Designing a minibinder against an acylphosphatase

How can a small helical protein cover a surface that mixes charged arginines, an exposed tryptophan and a glycine-rich loop offering mostly backbone? That is the problem posed by this site on an acylphosphatase from a Planctomycetaceae bacterium. All structures and binding outcomes here are computed predictions, and none comes from an experiment.

Target sequence: MRSIPSMCEPELNSLAREVSYFGHVQGVGFRWTTSRIARRHDVVGNVRNEPDGTVTLRVQGPSAVVQAFLDEIASTMSGYITRVETKGIAFQDDLAGFRIIR

Starting 80-residue binder: SPLRRLVLEIIERMVELFEAEGFDPFYRLAKQFKEEAKASDDAELDKELLIALMEDAIDEHGAESPSAAAQLRRMIERLQ

Co-folded model of the target and the binder:
């Protein structure tokens, strides 16, 4: 019998990324803008303002979709972003939809 | 829906406030949001987005306009 443990197995070609945005990225509609873009890219995850003034994005989906999503954020918000840090993270099966969190 | 009517009402008040205060880029974003929300069928997501935009405006402009920040906070309270 095939068992899919906890429904947490990643899809092939799927990936999860944590992205940290530096710059004048809080107080400019960054979270709102990111969430609107997410509606067009069929990704799941969340975006949060950090106490240190950065914005943290977590995003999961098919690899090409995640890349297109990240590219659109970068293009749209380029005037506010001075540095971006990206790292791979474990696939998180508890993410549903795309949410703004605190 | 009652939630959809409330969200659209508050978007309109937010647009008027951002226009009156001259809050860029928030006035432009709020106008865009107003048009998208009219066509939307997901009032819960629109509520979440509305609160986030108002919170960002408070963060950026609240010190320069405490009256606008207070108005935005009251709008947020009505959505919660």
């Amino acid at each position: 019998m095939r068992s899919i443990p906890s429904m947490c197995e990643p899809e092939l070609n799927s990936l999860a990324r944590e992205v940290s945005y530096f710059g004048h990225v809080q107080g400019v509609g960054f979270r709102w803008t990111t969430s609107r873009i997410a509606r067009r890219h069929d990704v799941v995850g969340n975006v949060r303002n950090e106490p240190d003034g950065t914005v943290t994005l977590r995003v999961q989906g098919p690899s090409a979709v995640v890349q297109a999503f990240l590219d659109e954020i970068a293009s749209t918000m380029s005037g506010y972003i001075t540095r971006v840090e990206t790292k791979g993270i474990a696939f998180q099966d508890d993410l549903a939809g795309f949410r703004i969190i605190r | 829906s009652p939630l959809r009517r409330l969200v659209l009402e508050i978007i309109e008040r937010m647009v008027e406030l951002f226009e009156a205060e001259g809050f860029d880029p928030f006035y432009r974003l709020a106008k865009q949001f107003k048009e998208e929300a009219k066509a939307s069928d997901d009032a819960e997501l629109d509520k979440e987005l509305l609160i986030a935009l108002m919170e960002d405006a408070i963060d950026e402009h609240g010190a320069e306009s405490p009256s606008a920040a207070a108005q935005l906070r009251r709008m947020i309270e009505r959505l919660q």

The binder faces the site with helices 2 and 3. Every substitution is in the binder, and each mutant is made from and compared with the template, the best design so far.

1. What does F33L do in helix 2? Result: The mutant is predicted to bind worse. Binder F33 rests against target W32, whereas leucine hardly reaches it. Losing contact with the broad indole ring is the likely cost, and the template stays.

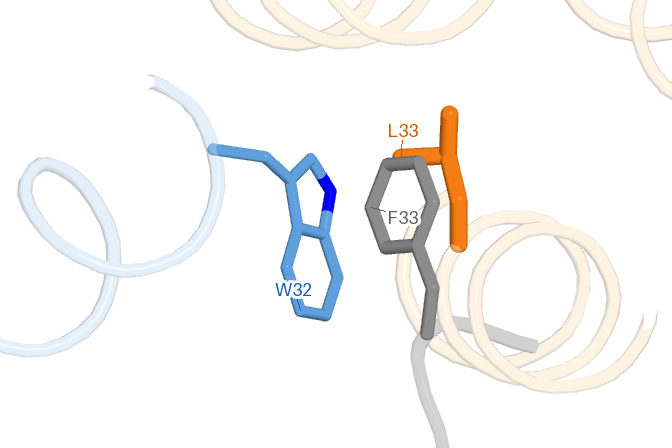
F33L beside target W32, with the old side chain in gray, the new one in orange and the target in blue. In every panel, a dashed line is a polar contact in that particular model; some don't hold up in repeat predictions, and the text doesn't count them.

2. How do F26V, L29R and D56L fare together? Result: They rank far lower, with no reliable pose. In the template, F26 lies against target G27 and V28, L29 covers target W32, and D56 pairs with target R31. Nonpolar and charged contacts are altered at once, so no single substitution can be blamed.

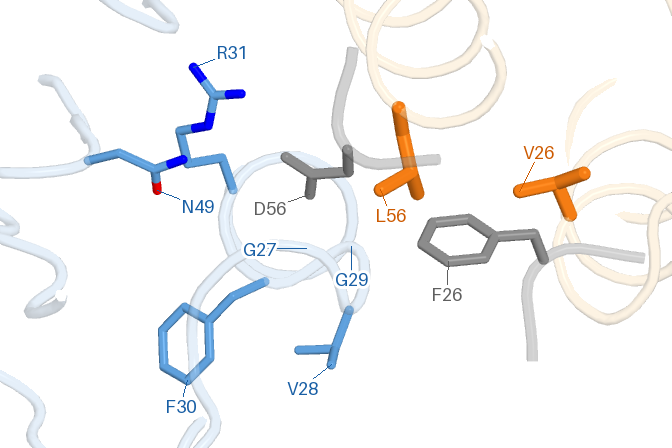
D56L and F26V near target G27, V28, G29 and R31.

3. What about D56K alone, in helix 3? Result: It is predicted to be strongly deleterious, and the binder cannot be placed with confidence. Binder D56 nestles against target G27 and G29, hydrogen bonds to the G29 backbone and forms a salt bridge with target R31. Lysine cannot accept that hydrogen bond and would probably repel the arginine.

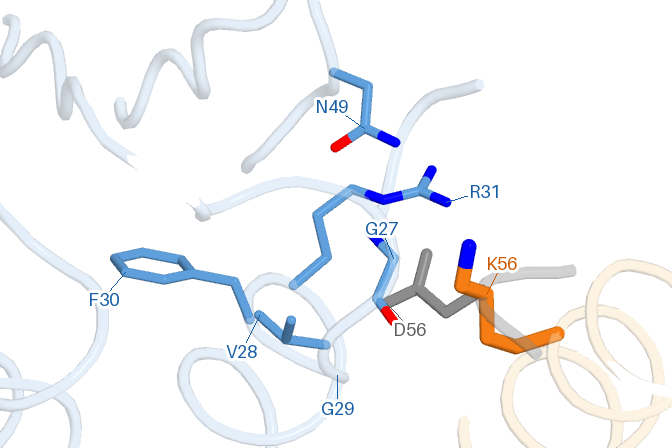
D56K near target G27, G29 and R31.

4. What follows from F26T, E36D and L53D? Result: This is a far poorer predicted binder, without a dependable pose. The template sets F26 on the target's glycine-rich loop, E36 against target R36 and L53 on target W32. A carboxylate facing the indole is plausibly costly, although the three effects cannot be separated here.

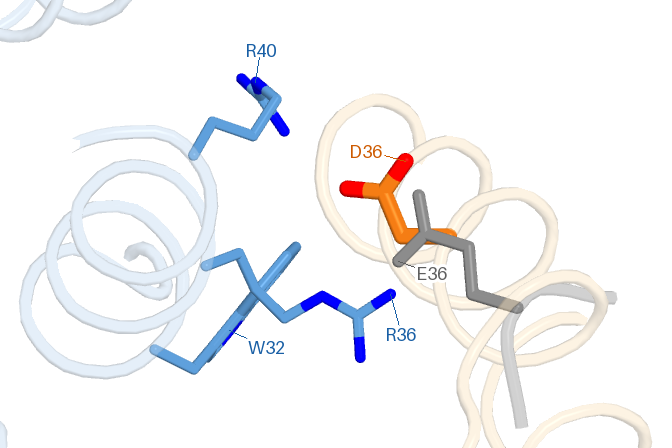
E36D with target W32, R36 and R40.

5. How does the binder respond to Q32R, D46F and E48T? Result: It is predicted to bind far worse, and no convincing complex emerges. Binder Q32 and E48 only graze the target, while D46 pairs with target R39. Removing acids and adding arginine may set up repulsion from this basic surface.

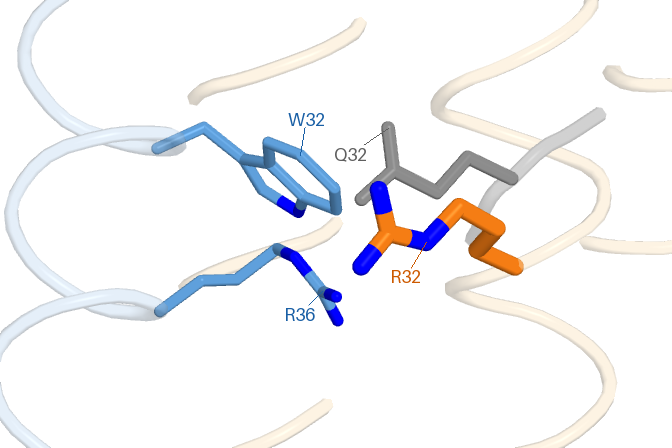
Q32R with target W32 and R36.

6. What happens with A52R in helix 3? Result: It is predicted to be neutral, so the template stays. Binder A52 touches target I100. Arginine instead hydrogen bonds to target S35 but lies near the like charge of target R39, whose salt bridge passes from binder D46 to E48. Binder D56 gains contact with target W32, while binder E36 stops packing against target R36. Gains and losses appear to cancel.

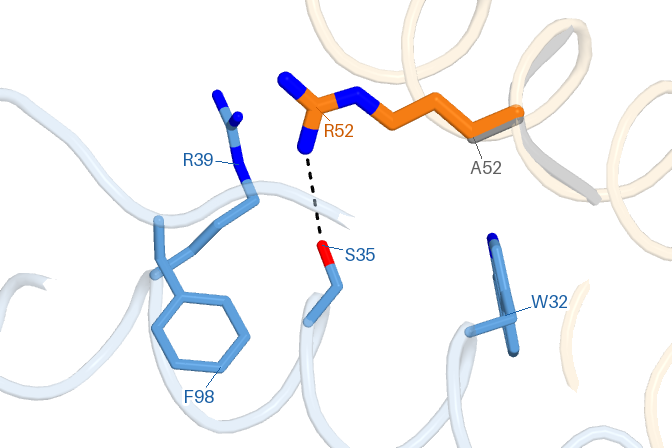
A52R near target W32, S35 and R39, with the old binder laid onto the new pose.

7. What do Q32I, F33A and L45I do together? Result: The mutant ranks higher and becomes the template. Binder I32 packs against target W32, which glutamine only brushed. Binder A33 keeps contact with that ring, and I45 lies against target R39 as leucine did. Added nonpolar cover for the indole may help, but no substitution is isolated. Despite the F33L outcome, position 33 need not be aromatic in this setting.

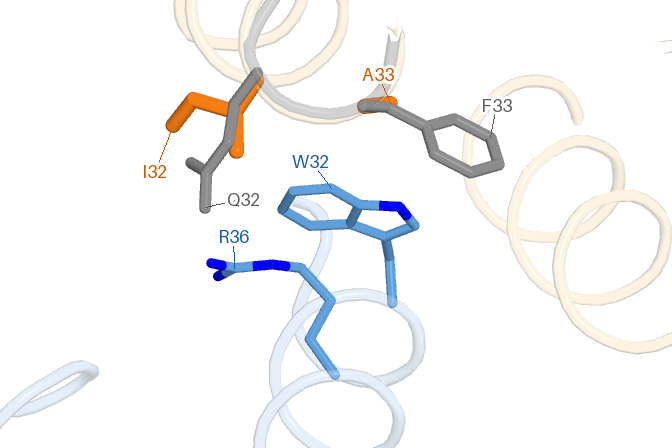
Q32I and F33A with target W32 and R36.

8. What is the effect of Q80E at the binder's C terminus? Result: It is predicted to be beneficial and is carried forward. Glutamine scarcely meets target R102, whereas glutamate forms a salt bridge with it, and binder I51 now leans on the same arginine. Since the old and new side chains are similar in size, charge is the likely cause.

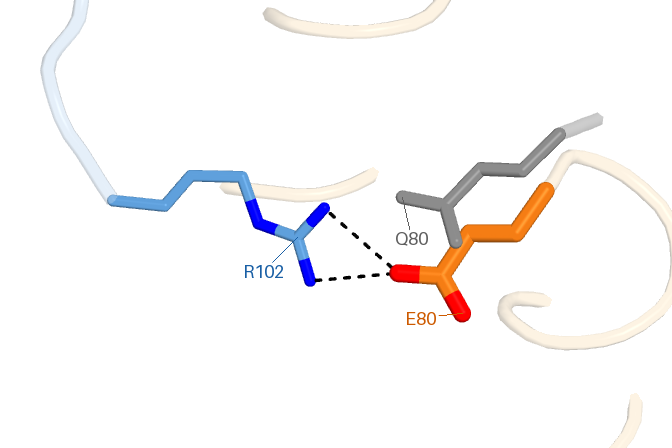
Q80E beside target R102.

9. How does E44Y in helix 3 fare? Result: The mutant ranks lower. Binder E44 has no lasting contact with the target, and tyrosine only skims target R39. These contacts do not explain the decline.

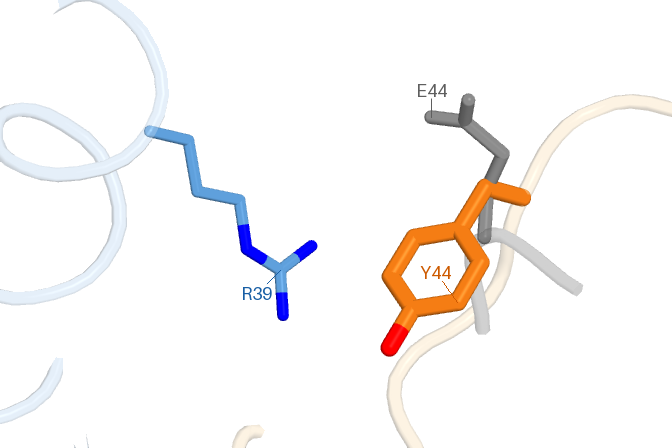
E44Y beside target R39.

10. What does M14R do in helix 1? Result: The mutant is predicted to bind far worse and has no trustworthy pose. Binder M14 makes no regular contact with the target, so the effect is probably indirect. A charge in place of methionine may disturb the packing that holds the helices together.

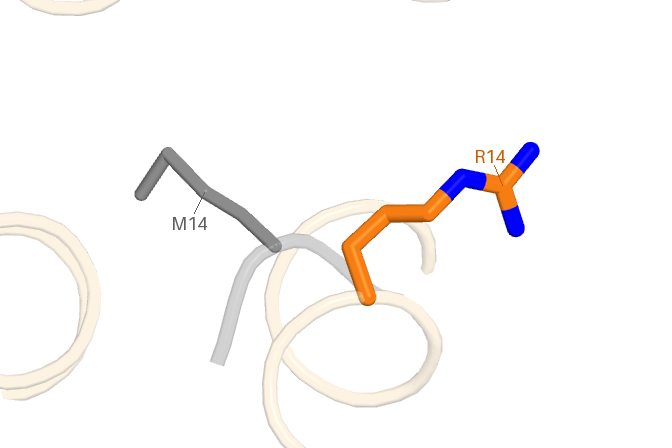
M14R laid onto the earlier design's pose, with no target residue close enough to draw.

11. What comes of F26Y in helix 2? Result: It is predicted to be strongly deleterious. Tyrosine keeps the packing against target G27 and V28 and adds hydrogen bonds to the target backbone from G27 to G29. However, binder E55 loses its salt bridge to target R31, and binder D56 no longer packs against target G27. Accommodating the hydroxyl may unsettle more valuable contacts on helix 3.

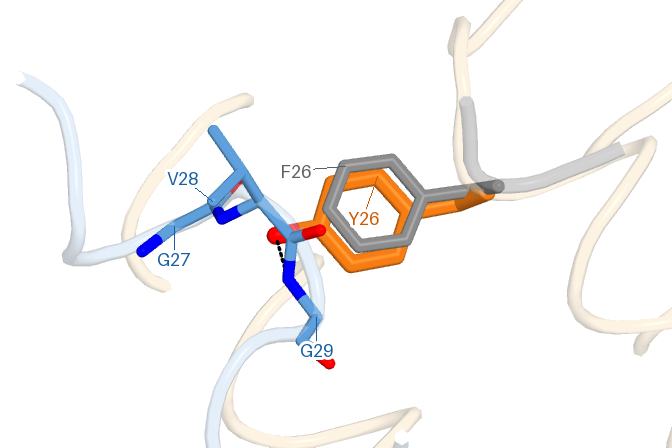
F26Y with target G27, V28 and G29.

12. And A52W? Result: This mutant is a poorer predicted binder. Tryptophan extends alanine's contact with target I100 to target R31 and R102. Meanwhile binder I51 leaves target R102, binder E55 loses target R31, and binder D56 loses its packing against target G27. The rigid ring seems to crowd its neighbors, whereas the flexible arginine tried earlier could turn elsewhere.

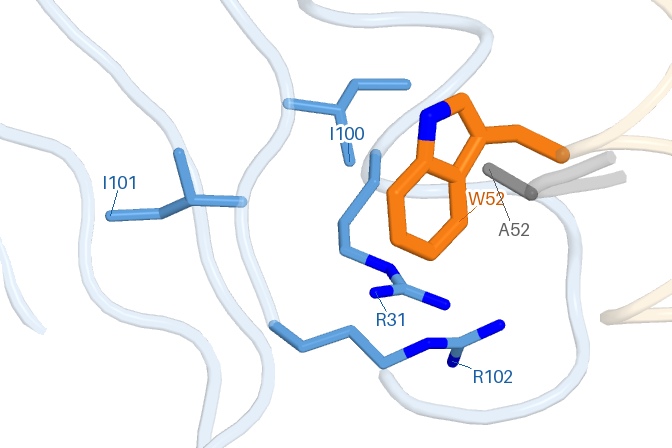
A52W with target R31, I100 and R102.

13. What does E44Q change? Result: It is predicted to be neutral and is not kept. Glutamine brushes target R39, where glutamate had no steady partner, and binder L49 loses contact with target S35. The charge at position 44 therefore seems dispensable, and its loss alone is unlikely to explain E44Y.

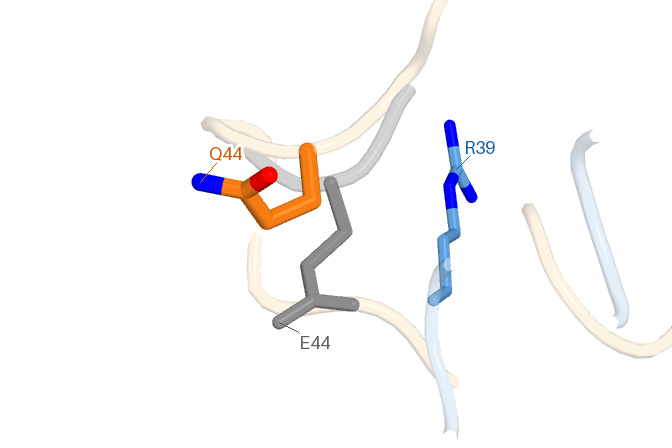
E44Q beside target R39.

14. Where does E80R rank? Result: It ranks far lower. The salt bridge to target R102 gives way to a close approach of positive charges, and binder I51 also loses contact with that arginine. The order of glutamate, glutamine and then arginine points to an electrostatic preference at this position.

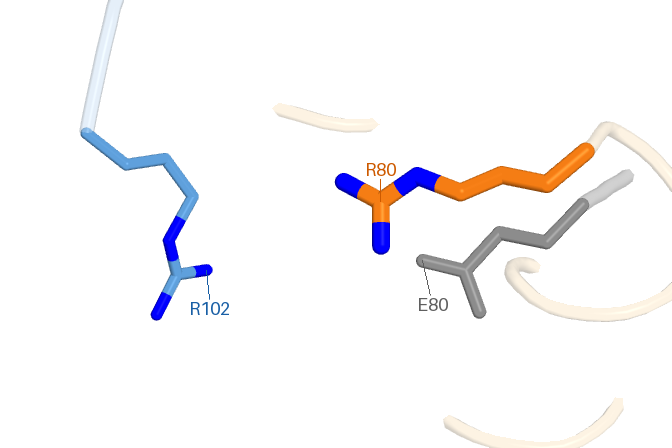
E80R beside target R102.

15. How do P25K, E55D and E80D fare together? Result: The mutant is predicted to bind worse. Binder position 25 still only grazes target V28 and Y80, and D80 keeps the salt bridge to target R102. Binder D55 also pairs with R102, but no longer packs against it or pairs with target R31. Target G27 trades contact with binder F26 for D59, and binder L49 leaves target S35. Shorter reach at 55 is a plausible cause, though it is not tested alone.

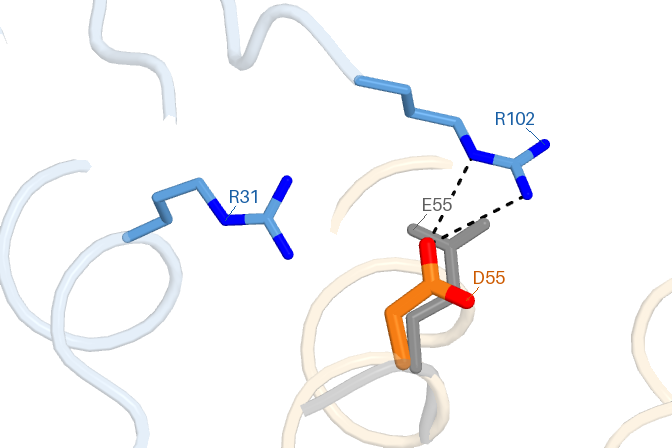
E55D with target R31 and R102.

16. What happens with F26R? Result: It is predicted to be deleterious. Arginine stays against target V28 and replaces packing on target G27 with a backbone hydrogen bond, while binder L49 loses target S35. As with tyrosine, polar bonding to this loop does not appear to repay what it disturbs.

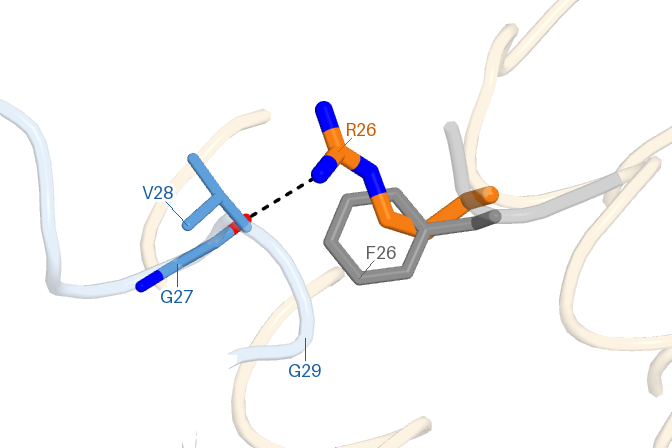
F26R with target G27, V28 and G29.

17. What does E36D do alone, in helix 2? Result: The mutant is predicted to bind better and becomes the template. Aspartate keeps the salt bridge to target R36 without packing against it, and binder I32 takes up that packing. Binder F26 loses target G27, and binder L49 loses target S35. The shorter acid may let the arginine settle against isoleucine. This also suggests that the other substitutions drove mutant 4's decline, although its template differed.

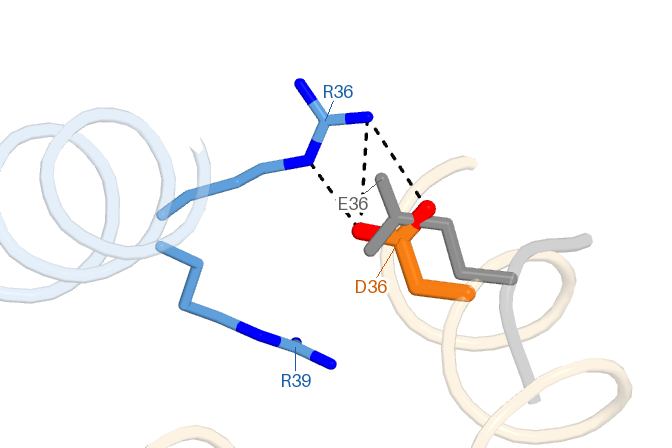
E36D with target R36 and R39.

18. What comes of L29Y, I51R and E60S? Result: The mutant ranks far lower, and its pose shifts. Binder Y29 keeps contact with target W32, adding packing against target G29 and a hydrogen bond to the target V28 backbone. Binder R51 gives up target R102, and S60 still touches target G27 but lacks the hydrogen bond to target H24. Despite some new packing elsewhere, binder A33 leaves target W32, and binder E48 loses its packing on target R99 and its bond to the target I100 backbone. The shift probably costs more than it gains, with no single substitution identifiable as the cause.

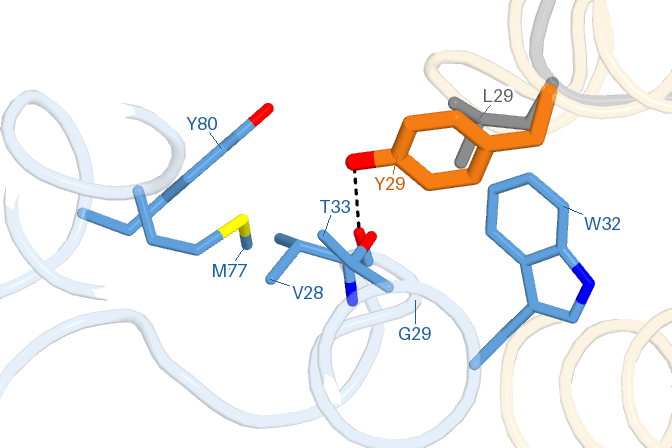
L29Y with target V28, G29 and W32.

The best design overall is mutant 17, which carries Q32I, F33A, E36D, L45I and Q80E. It is predicted to bind far better than the start, with a confidently modelled interface.

Final sequence: SPLRRLVLEIIERMVELFEAEGFDPFYRLAKIAKEDAKASDDAEIDKELLIALMEDAIDEHGAESPSAAAQLRRMIERLE

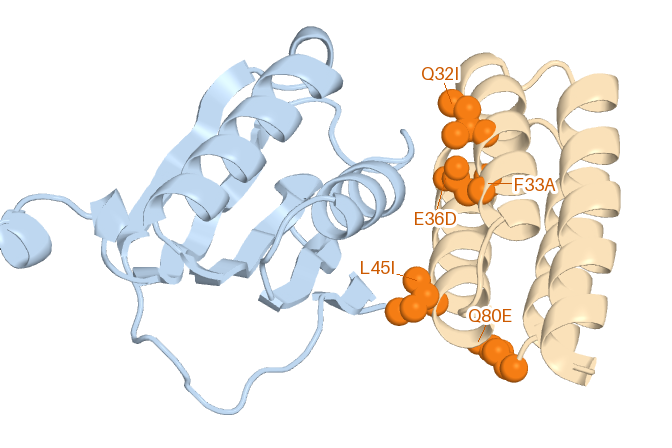
The final complex, with the target in pale blue, the binder in pale orange and side chains that differ from the start as orange spheres.

What does this target want from a binder? The predictions favor nonpolar cover for target W32, supplied by binder L29, I32, A33, L49 and L53. They also favor phenylalanine at 26 against target V28, and retain binder I51 against target R102 and a small A52 against target I100.

Around this patch, they favor acids whose reach suits the target's arginines: binder D36 for target R36, E48 for R99, E55 for R31 and R102, and E80 for R102. Binder D56 serves both target R31 and the G29 backbone, while binder E60 hydrogen bonds to target H24.

They disfavor positive charge at binder positions 56 and 80, arginine at 14, tryptophan at 52, tyrosine at 44, and tyrosine or arginine at 26. Added hydrogen bonds or packing tend to rank lower here when they displace the binder's existing contacts with the target's arginines.